The starting design is an antibody Fv modelled against a bacterial Pleckstrin homology domain-containing protein from environmental samples. It lies across a stretch of the target's β-strands and reaches the helices on either side.

Target sequence: MPHRVYVEEGSLVVELRGLELLEVLKRKVKVPLADVTSVEAGLTWDDIRSQVLIRLFGLYVPGKVIEGVFMLRGRTRALFAVRDPSKALLIRLRGGPYARIYVEVPDPHAALTELRANIAKVGDR

Starting design: VH: EVQLVESGGGLVQPGGSLRLSCAASGFTYSNYYDHWVRQAPGKGLEWVASIHSYNGYTYYADSVKGRFTISADTSKNTAYLQMNSLRAEDTAVYYCARDVREPKHLIFVHTYWGQGTLVTVSS VL: DIQMTQSPSSLSASVGDRVTITCRASQSITNSLAWYQQKPGKAPKLLIYSASTLQSGVPSRFSGSRSGTDFTLTISSLQPEDFATYYCQQRFDDTLTFGQGTKVEIK

Backbone model:
């Protein structure tokens, strides 16, 4: 099951799917659109590997998979659900439990286009 | 027309205090960041502090932590920089900048700048 | 903390020259980099954000690119109004670090 990223009632929602070993993680992470500082598509393993310091909870096999909650450079917490970074969205946030969310989606550029349209209509005015 | 206007600069002795203001006009955004960026004479740009209008979170450069406080009064569309325990190395032109979200890439960038106010810390 | 190493510190060029300025980040910052132009006595002006996207109203002779942790600002044909100091700024984390600047002067 693919993960989903969408807008609902002024919030960005990240819905994690098919991660049974991560049952203690919330399947939905809901954040105010105002807290979203950027959304970027298309990462590399070097973009991820350079940031990860400590596994707090989850699975990390370098070059293969990163899923769970990790401490990054700068003492920030991040949520990951990525097997192919080229399909990942990087969502940067200010406020809430995570500074960054890295989530793989089927088509990250289409997802980004849809998020732009929804955020432009509701987020900053 | 949008505008950022800094005020409150001047001459102050080492160890003194000064409060800068950045008055914004013509903006219709409720979600933005205000920043202070300084430039010592003949030197480059240095980011100093940031505040998010929506959640009130503040961020500081290590060089000013514990001495400077950024704040905002959103009802007056004004940001402030309280500078305490001033040192000679704090001498600079202080710019305010405002980030609004660029719609194409959903990123905040320093789109708007004021003209700067000079702070001189000298005996 | 993220360090931004900008080079060269200055350069001399003639109108019509192709000018290249480089910033190197001490770690991956993805595409979270902006370029600014500053003329003497004036506030900085945003040129490029997200490494390669031109700000509205910026001439098409300006371009930006990324290769790993190296970022390049290029002016394809230098004009008289382009003599200024240029700064990169990382926008990846909360510290918003600037490079040291590159002064572009008339040869």
């Amino acid at each position: 099951m693919p993960h989903r990223v969408y807008v609902e009632e002024g919030s960005l929602v990240v819905e994690l799917r098919g991660l049974e070993l991560l049952e203690v993680l919330k399947r939905k992470v809901k954040v105010p659109l105002a807290d979203v500082t950027s959304v970027e598509a298309g990462l590399t393993w070097d973009d991820i590997r350079s940031q990860v310091l400590i596994r707090l909870f989850g699975l990390y096999v370098p070059g293969k998979v990163i899923e769970g909650v990790f401490m990054l450079r700068g003492r920030t917490r991040a949520l990951f659900a990525v097997r192919d970074p080229s399909k990942a969205l990087l969502i940067r946030l200010r406020g809430g439990p995570y500074a960054r969310i890295y989530v793989e989606v089927p088509d990250p550029h289409a997802a980004l286009t849809e998020l732009r349209a929804n955020i432009a209509k509701v987020g900053d005015r | 027309e949008v505008q950022l206007v800094e005020s409150g600069g001047g001459l102050v002795q080492p160890g003194g205090s000064l409060r800068l203001s950045c008055a914004a006009s013509g903006f219709t955004y409720s979600n933005y960041y205000d920043h202070w960026v300084r430039q010592a004479p003949g030197k480059g740009l240095e980011w100093v502090a940031s505040i998010h209008s929506y959640n009130g979170y503040t961020y500081y450069a290590d060089s000013v932590k514990g001495r400077f406080t950024i704040s905002a009064d959103t009802s007056k569309n004004t940001a402030y920089l309280q500078m305490n325990s001033l040192r000679a190395e704090d001498t600079a032109v202080y710019y305010c900048a405002r980030d609004v979200r660029e719609p194409k890439h959903l990123i905040f960038v320093h789109t708007y700048w004021g003209q700067g106010t000079l702070v001189t810390v000298s005996s | 903390d993220i360090q931004m190493t900008q080079s060269p510190s200055s350069l001399s060029a003639s109108v019509g020259d192709r000018v290249t300025i480089t910033c190197r980040a001490s770690q991956s910052i993805t595409n979270s980099l902006a370029w600014y132009q500053q003329k003497p006595g004036k506030a900085p002006k945003l040129l490029i954000y997200s490494a390669s996207t031109l700000q509205s109203g910026v001439p098409s002779r300006f371009s930006g690119s990324r290769s790993g942790t190296d970022f390049t600002l290029t002016i394809s044909s230098l004009q008289p109004e382009d003599f200024a100091t240029y700064y990169c700024q990382q926008r990846f984390d909360d510290t918003l670090t600037f490079g040291q600047g590159t002064k572009v002067e008339i040869k």

Binder residues carry H: or L: for heavy or light chain, and target residues have no prefix. Numbering is sequential along each chain rather than by an antibody scheme.

CDR-H1 meets the target's C-terminal Asp124 and Arg125, while CDR-H2 sits by Ala34 and Arg94. CDR-H3 pairs its backbone with the strand at Thr37 and leans on the helix carrying Arg116. The light chain covers a polar patch formed by Glu40, Asp47, Gln51 and Arg92.

All structures and binding effects here are computed, and none has been tested at the bench. Each mutant is built on and compared with the reference, the best design so far, which is initially the starting design.

## Mutant 1: H:Tyr29

We begin with H:tyrosine 29 to leucine in CDR-H1, where the tyrosine lies against Arg125 and hydrogen-bonds to it. Predicted binding is steady, and the reference stands. Leucine makes no lasting contact, while H:Leu106 picks up a backbone hydrogen bond with Val39. The tyrosine's hold on the target's tail appears dispensable in this setting.

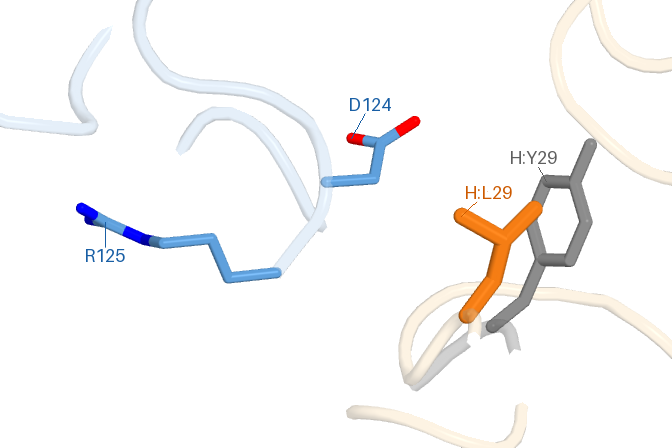
H:Tyrosine 29 to leucine near Asp124 and Arg125, with the old side chain gray, the new one orange and target residues blue. Here and below, any dashes link polar atoms that lie close in one sampled model; a bond that most other predictions lack is treated as absent in the text.

## Mutant 2: L:Asp94

L:Aspartate 94 to histidine changes a CDR-L3 residue that forms a salt bridge with the target's Arg94. This makes the modelled interaction weaker, and it is dropped. Histidine finds no stable partner, and H:Arg101 stops packing against Asp124. A largely neutral ring probably complements the arginine less well than a negative charge does.

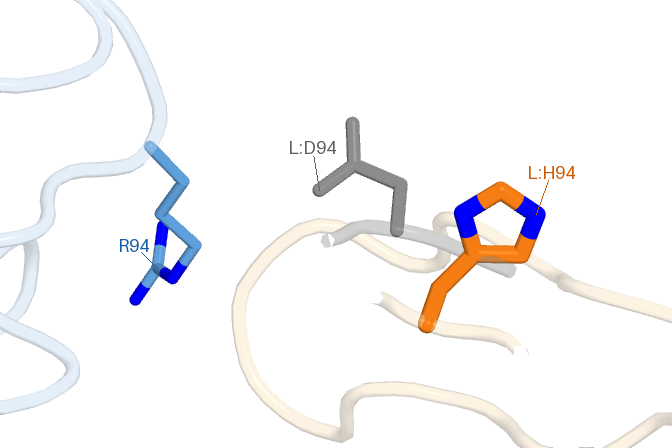
L:Aspartate 94 to histidine beside the target's Arg94.

## Mutant 3: H:Phe108

Next is H:phenylalanine 108 to isoleucine in CDR-H3. The phenylalanine rests on Thr37 and bonds to it backbone to backbone. If this mutation were made, binding would probably be severely compromised, so the phenylalanine stays. Isoleucine only grazes Thr37, the backbone bond is gone, and H:Asn31 loses contacts with Ala34 and Asp124. The flat ring may seat the loop against the strand in a way a β-branched side chain cannot.

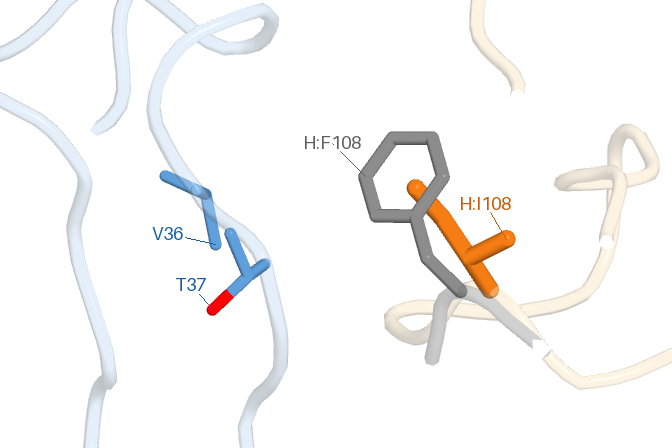
H:Phenylalanine 108 to isoleucine beside Val36 and Thr37.

## Mutant 4: H:Asn31

H:Asparagine 31 to glycine removes a CDR-H1 side chain that packs between Ala34 and Asp124, hydrogen-bonding to the former's backbone and to the latter. In the model this disfavors complex formation, and it is set aside. Glycine holds neither partner, and H:Arg101 loses its bond to the Val36 backbone. The amide likely helps by bridging two separate segments of the target.

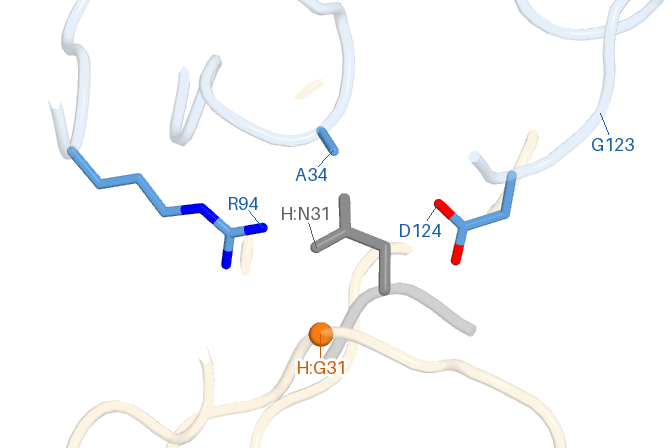
H:Asparagine 31 to glycine near Ala34, Arg94, Gly123 and Asp124.

## Mutant 5: H:Arg101 and L:Phe92

This mutant combines H:arginine 101 to glutamine with L:phenylalanine 92 to tyrosine. The CDR-H3 arginine bonds to the backbone of Leu33 and Val36 and forms a salt bridge with Asp124; the CDR-L3 phenylalanine lies against Gln51, Arg92 and Arg100. Predicted binding is far lower, and neither mutation is kept. The Fv has no reliable placement, so there are no new contacts to read. Losing the arginine's charge and reach is a plausible cause, but the added hydroxyl could also be responsible.

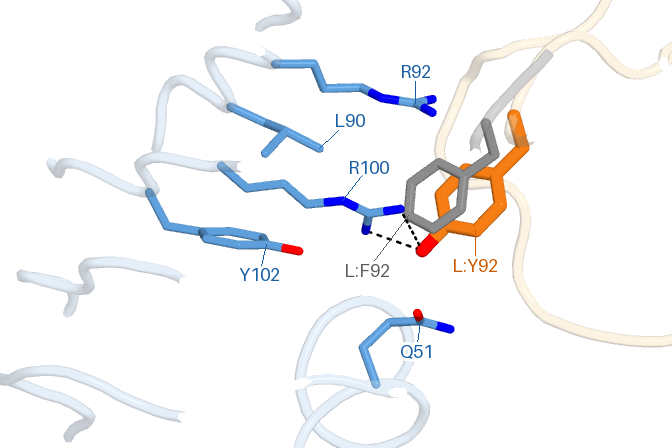
L:Phenylalanine 92 to tyrosine among Gln51, Leu90, Arg92, Arg100 and Tyr102.

## Mutant 6: H:Leu106

H:Leucine 106 to glycine strips CDR-H3 of a side chain nestled among Val39, Leu115, Arg116 and Ile119. The computed interaction is neither stronger nor weaker, and the reference is unchanged. Glycine just brushes Thr37 and Ile119. H:Lys104 loses its backbone bond to Arg116, but H:His105 now packs there. That rearrangement may compensate, or the leucine may contribute less than its snug fit suggests.

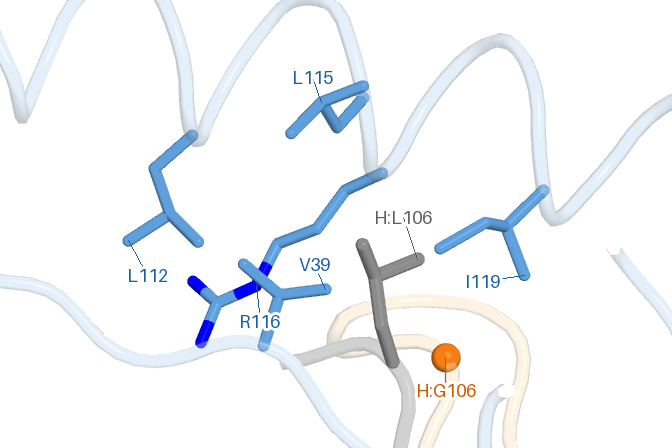
H:Leucine 106 to glycine beside Val39, Leu112, Leu115, Arg116 and Ile119.

## Mutant 7: H:Leu106 and L:Asp94

Here H:leucine 106 to valine, between Val39 and the helix, accompanies L:aspartate 94 to glutamate, at the salt bridge to Arg94. Binding would probably be about the same, and the pair is not adopted. Valine packs against Val39, Leu112, Arg116 and Ile119 and bonds to Val39 through its backbone. Glutamate scarcely reaches Arg94. Unless the two effects cancel, a nearby negative charge may matter more than the exact salt bridge.

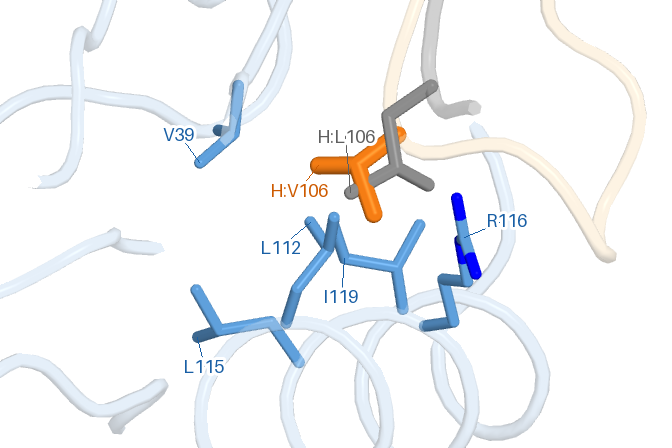
H:Leucine 106 to valine beside Val39, Leu112, Leu115, Arg116 and Ile119.

## Mutant 8: H:Pro103

H:Proline 103 to tryptophan enlarges a CDR-H3 residue that makes only glancing contact with Arg116. The model suggests complex formation is essentially unaffected, so proline remains. The indole lies across Ile119, Gly123 and Asp124. These added contacts do not explain the flat result, though any gain might be offset by losing proline's rigidity.

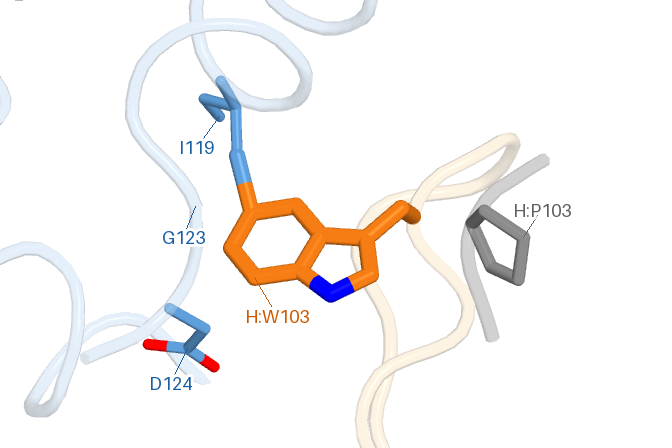
H:Proline 103 to tryptophan beside Ile119, Gly123 and Asp124.

## Mutant 9: H:Asn55

In CDR-H2, H:asparagine 55 to lysine replaces a residue hovering near Asp35, Arg94 and Gly95. Expected binding holds level, and the reference stands. Lysine forms a salt bridge with Asp35, while H:Tyr33 slips off Thr37. An ion pair at the rim may earn little once water has been displaced and the flexible lysine ordered.

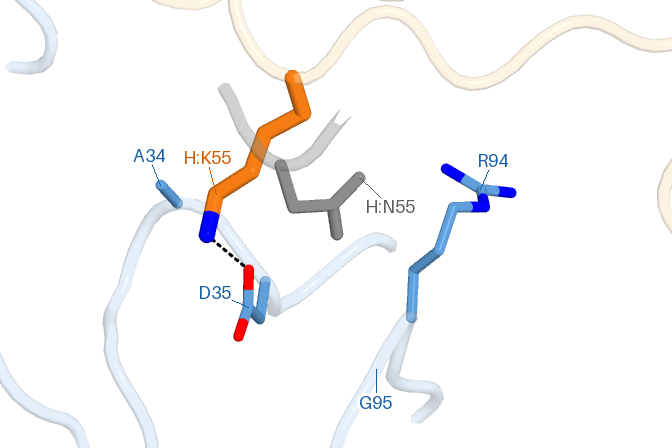
H:Asparagine 55 to lysine near Ala34, Asp35, Arg94 and Gly95.

## Mutant 10: L:Phe92

L:Phenylalanine 92 to glutamine swaps the ring lying on Gln51, Arg92 and Arg100 for an amide. The predicted interaction is stronger, and this mutant becomes the reference. Glutamine hydrogen-bonds to Gln51 and Arg92 while still packing against Arg100. The backbones of L:Ile29 and L:Asp93 also gain bonds to Arg92 and Arg94, respectively. This polar patch seems better served by a side chain that can donate and accept hydrogen bonds than by one that merely covers it.

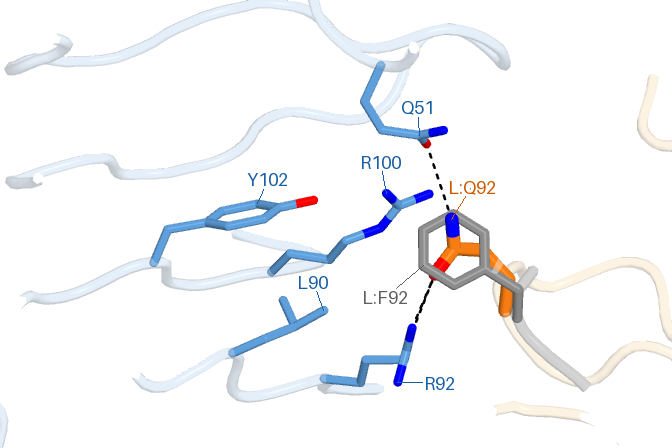
L:Phenylalanine 92 to glutamine among Gln51, Leu90, Arg92, Arg100 and Tyr102.

## Mutant 11: H:Tyr59

H:Tyrosine 59 to glutamine alters a CDR-H2 residue resting on Arg94. Binding would likely be little changed, and the tyrosine is retained. Glutamine has no persistent contact, and the backbone bonds from L:Ile29 and L:Asp93 disappear. However, H:Tyr57 and L:Asp94 settle against Arg94, so neighbors may share the work of covering it.

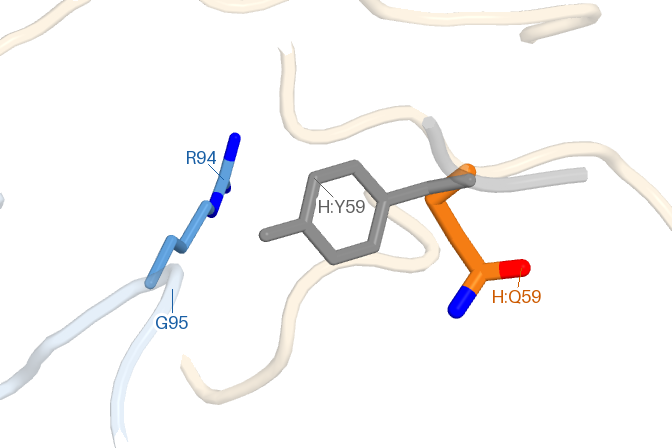
H:Tyrosine 59 to glutamine near Arg94 and Gly95.

## Mutant 12: H:Tyr54

Also in CDR-H2, H:tyrosine 54 to methionine changes a side chain packed against Ala34. This seems to leave the modelled complex about as favorable as before, and it is not carried forward. Methionine covers the same alanine, and H:Thr28 gains a hydrogen bond to Arg125. Nonpolar contact, aromatic or otherwise, is apparently enough here.

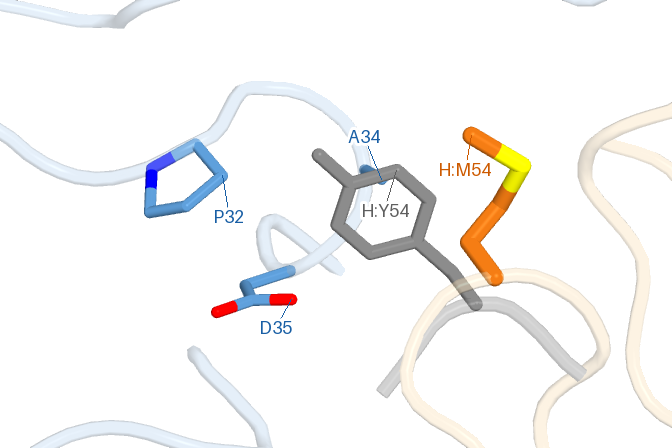
H:Tyrosine 54 to methionine near Pro32, Ala34 and Asp35.

## Mutant 13: L:Thr30 and L:Gln92

This mutant pairs L:threonine 30 to isoleucine with L:glutamine 92 to phenylalanine, a reversion. In the reference, the CDR-L1 threonine bonds to Glu40 and Arg92 and touches Asp47, while the glutamine bonds to Gln51 and Arg92. Computed binding is lower, and both mutations are discarded. Isoleucine packs against Glu40, Leu43 and Asp47, and phenylalanine against Leu90, Arg92 and Arg100, but the hydrogen bonds are gone, as are those from L:Asn31 to Glu40. Covering charged groups without bonding to them is probably costly. Given mutant 10, the reversion could account for the loss, leaving isoleucine's share unknown.

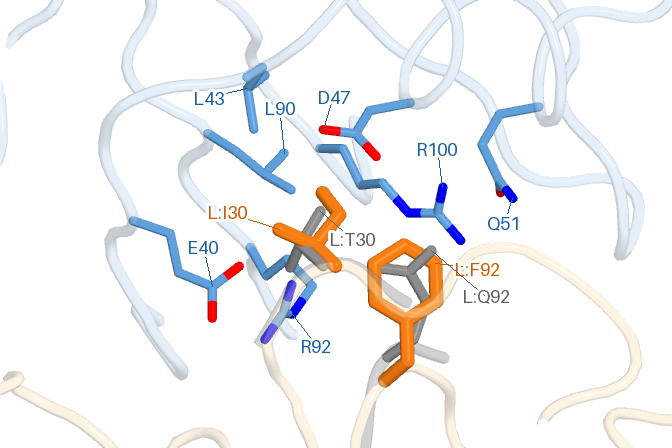
L:Glutamine 92 to phenylalanine and L:threonine 30 to isoleucine near Glu40, Asp47, Gln51, Arg92 and Arg100.

## Mutant 14: H:Ser30 and H:Tyr33

In CDR-H1, H:serine 30 to tyrosine comes with H:tyrosine 33 to tryptophan. The serine bonds to the backbone of Asp124 and Arg125, and the old tyrosine lies on Thr37 and Arg94. The pair strengthens the predicted interaction and gives us a new reference. H:Tyr30 keeps the backbone pairing with Asp124, bonds to the Gly123 backbone and packs along Asp124 and Arg125. H:Trp33 retains its predecessor's partners. H:Thr28 gains a bond to Arg125, though L:Asp94 loses its salt bridge. Larger rings may fit the tail and strand more fully, but neither mutation can be credited alone.

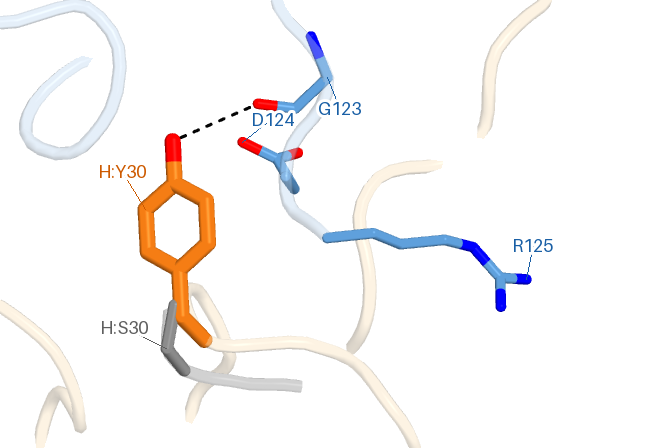
H:Serine 30 to tyrosine beside Gly123, Asp124 and Arg125.

## Mutant 15: L:Ser32

L:Serine 32 to asparagine lengthens a CDR-L1 side chain now hydrogen-bonded to Glu40 and Arg92. Binding would probably suffer, so the serine stays. Asparagine leans on Arg92 and makes neither bond. Polarity alone seems insufficient, as a short hydroxyl can fit between these opposite charges where the bulkier amide apparently cannot.

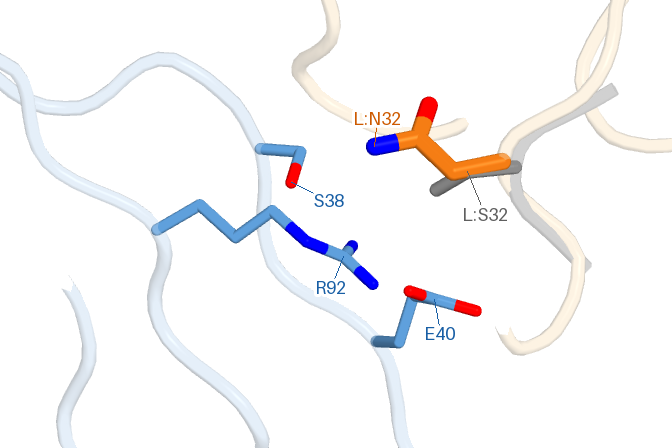
L:Serine 32 to asparagine near Ser38, Glu40 and Arg92.

## Mutant 16: H:Tyr29 and H:Asn31

H:Tyrosine 29 to leucine returns, together with H:asparagine 31 to serine. The tyrosine packs along the tail and bonds to Arg125; the asparagine touches Ala34 and bonds to Asp124. The model indicates that this strongly disfavors complex formation, and the reference stands. Both replacements barely reach the target, and H:Thr28 and H:Tyr30 lose hydrogen bonds to the tail. Earlier, leucine alone was tolerated while removing the asparagine hurt, which points toward position 31. Serine is untested alone, however, and the tyrosine may matter more in this remodelled loop.

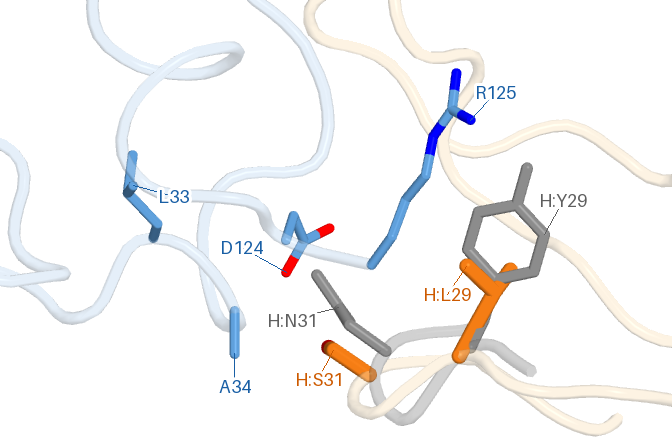
H:Asparagine 31 to serine and H:tyrosine 29 to leucine near Leu33, Ala34, Asp124 and Arg125.

## The final design

The best design is mutant 14, carrying L:phenylalanine 92 to glutamine, H:serine 30 to tyrosine and H:tyrosine 33 to tryptophan. It is predicted to bind far better than the starting design, with a confidently modelled interface.

Final design: VH: EVQLVESGGGLVQPGGSLRLSCAASGFTYYNYWDHWVRQAPGKGLEWVASIHSYNGYTYYADSVKGRFTISADTSKNTAYLQMNSLRAEDTAVYYCARDVREPKHLIFVHTYWGQGTLVTVSS VL: DIQMTQSPSSLSASVGDRVTITCRASQSITNSLAWYQQKPGKAPKLLIYSASTLQSGVPSRFSGSRSGTDFTLTISSLQPEDFATYYCQQRQDDTLTFGQGTKVEIK

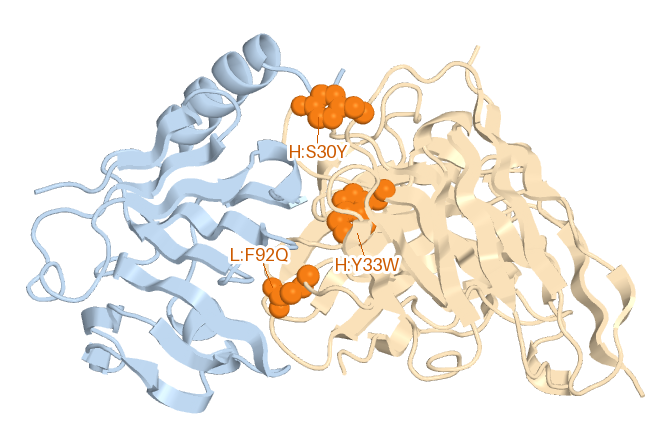
The whole final complex, with the target pale blue, the binder pale orange and side chains that differ from the start as orange spheres.

## What this target wants

On the heavy chain, the predictions favor phenylalanine at H:108 against Thr37 and asparagine at H:31 between Ala34 and Asp124. They also favor H:Tyr30 and H:Trp33 as a pair. H:Arg101 looks worth preserving, although its role was never isolated.

On the light chain, they favor well-fitted hydrogen bonding around Glu40, Gln51 and Arg92: glutamine at L:92, a small hydroxyl at L:32 and, less certainly, threonine at L:30. An acidic residue at L:94 appears preferable to histidine, even without a persistent salt bridge.

H:54, H:55, H:59, H:103 and H:106 tolerate the replacements tried, with no predicted reward for extra contacts. The models argue against trading the polar patch's hydrogen bonds for hydrophobic packing, shortening H:Asn31, enlarging L:Ser32 or putting isoleucine in place of H:Phe108.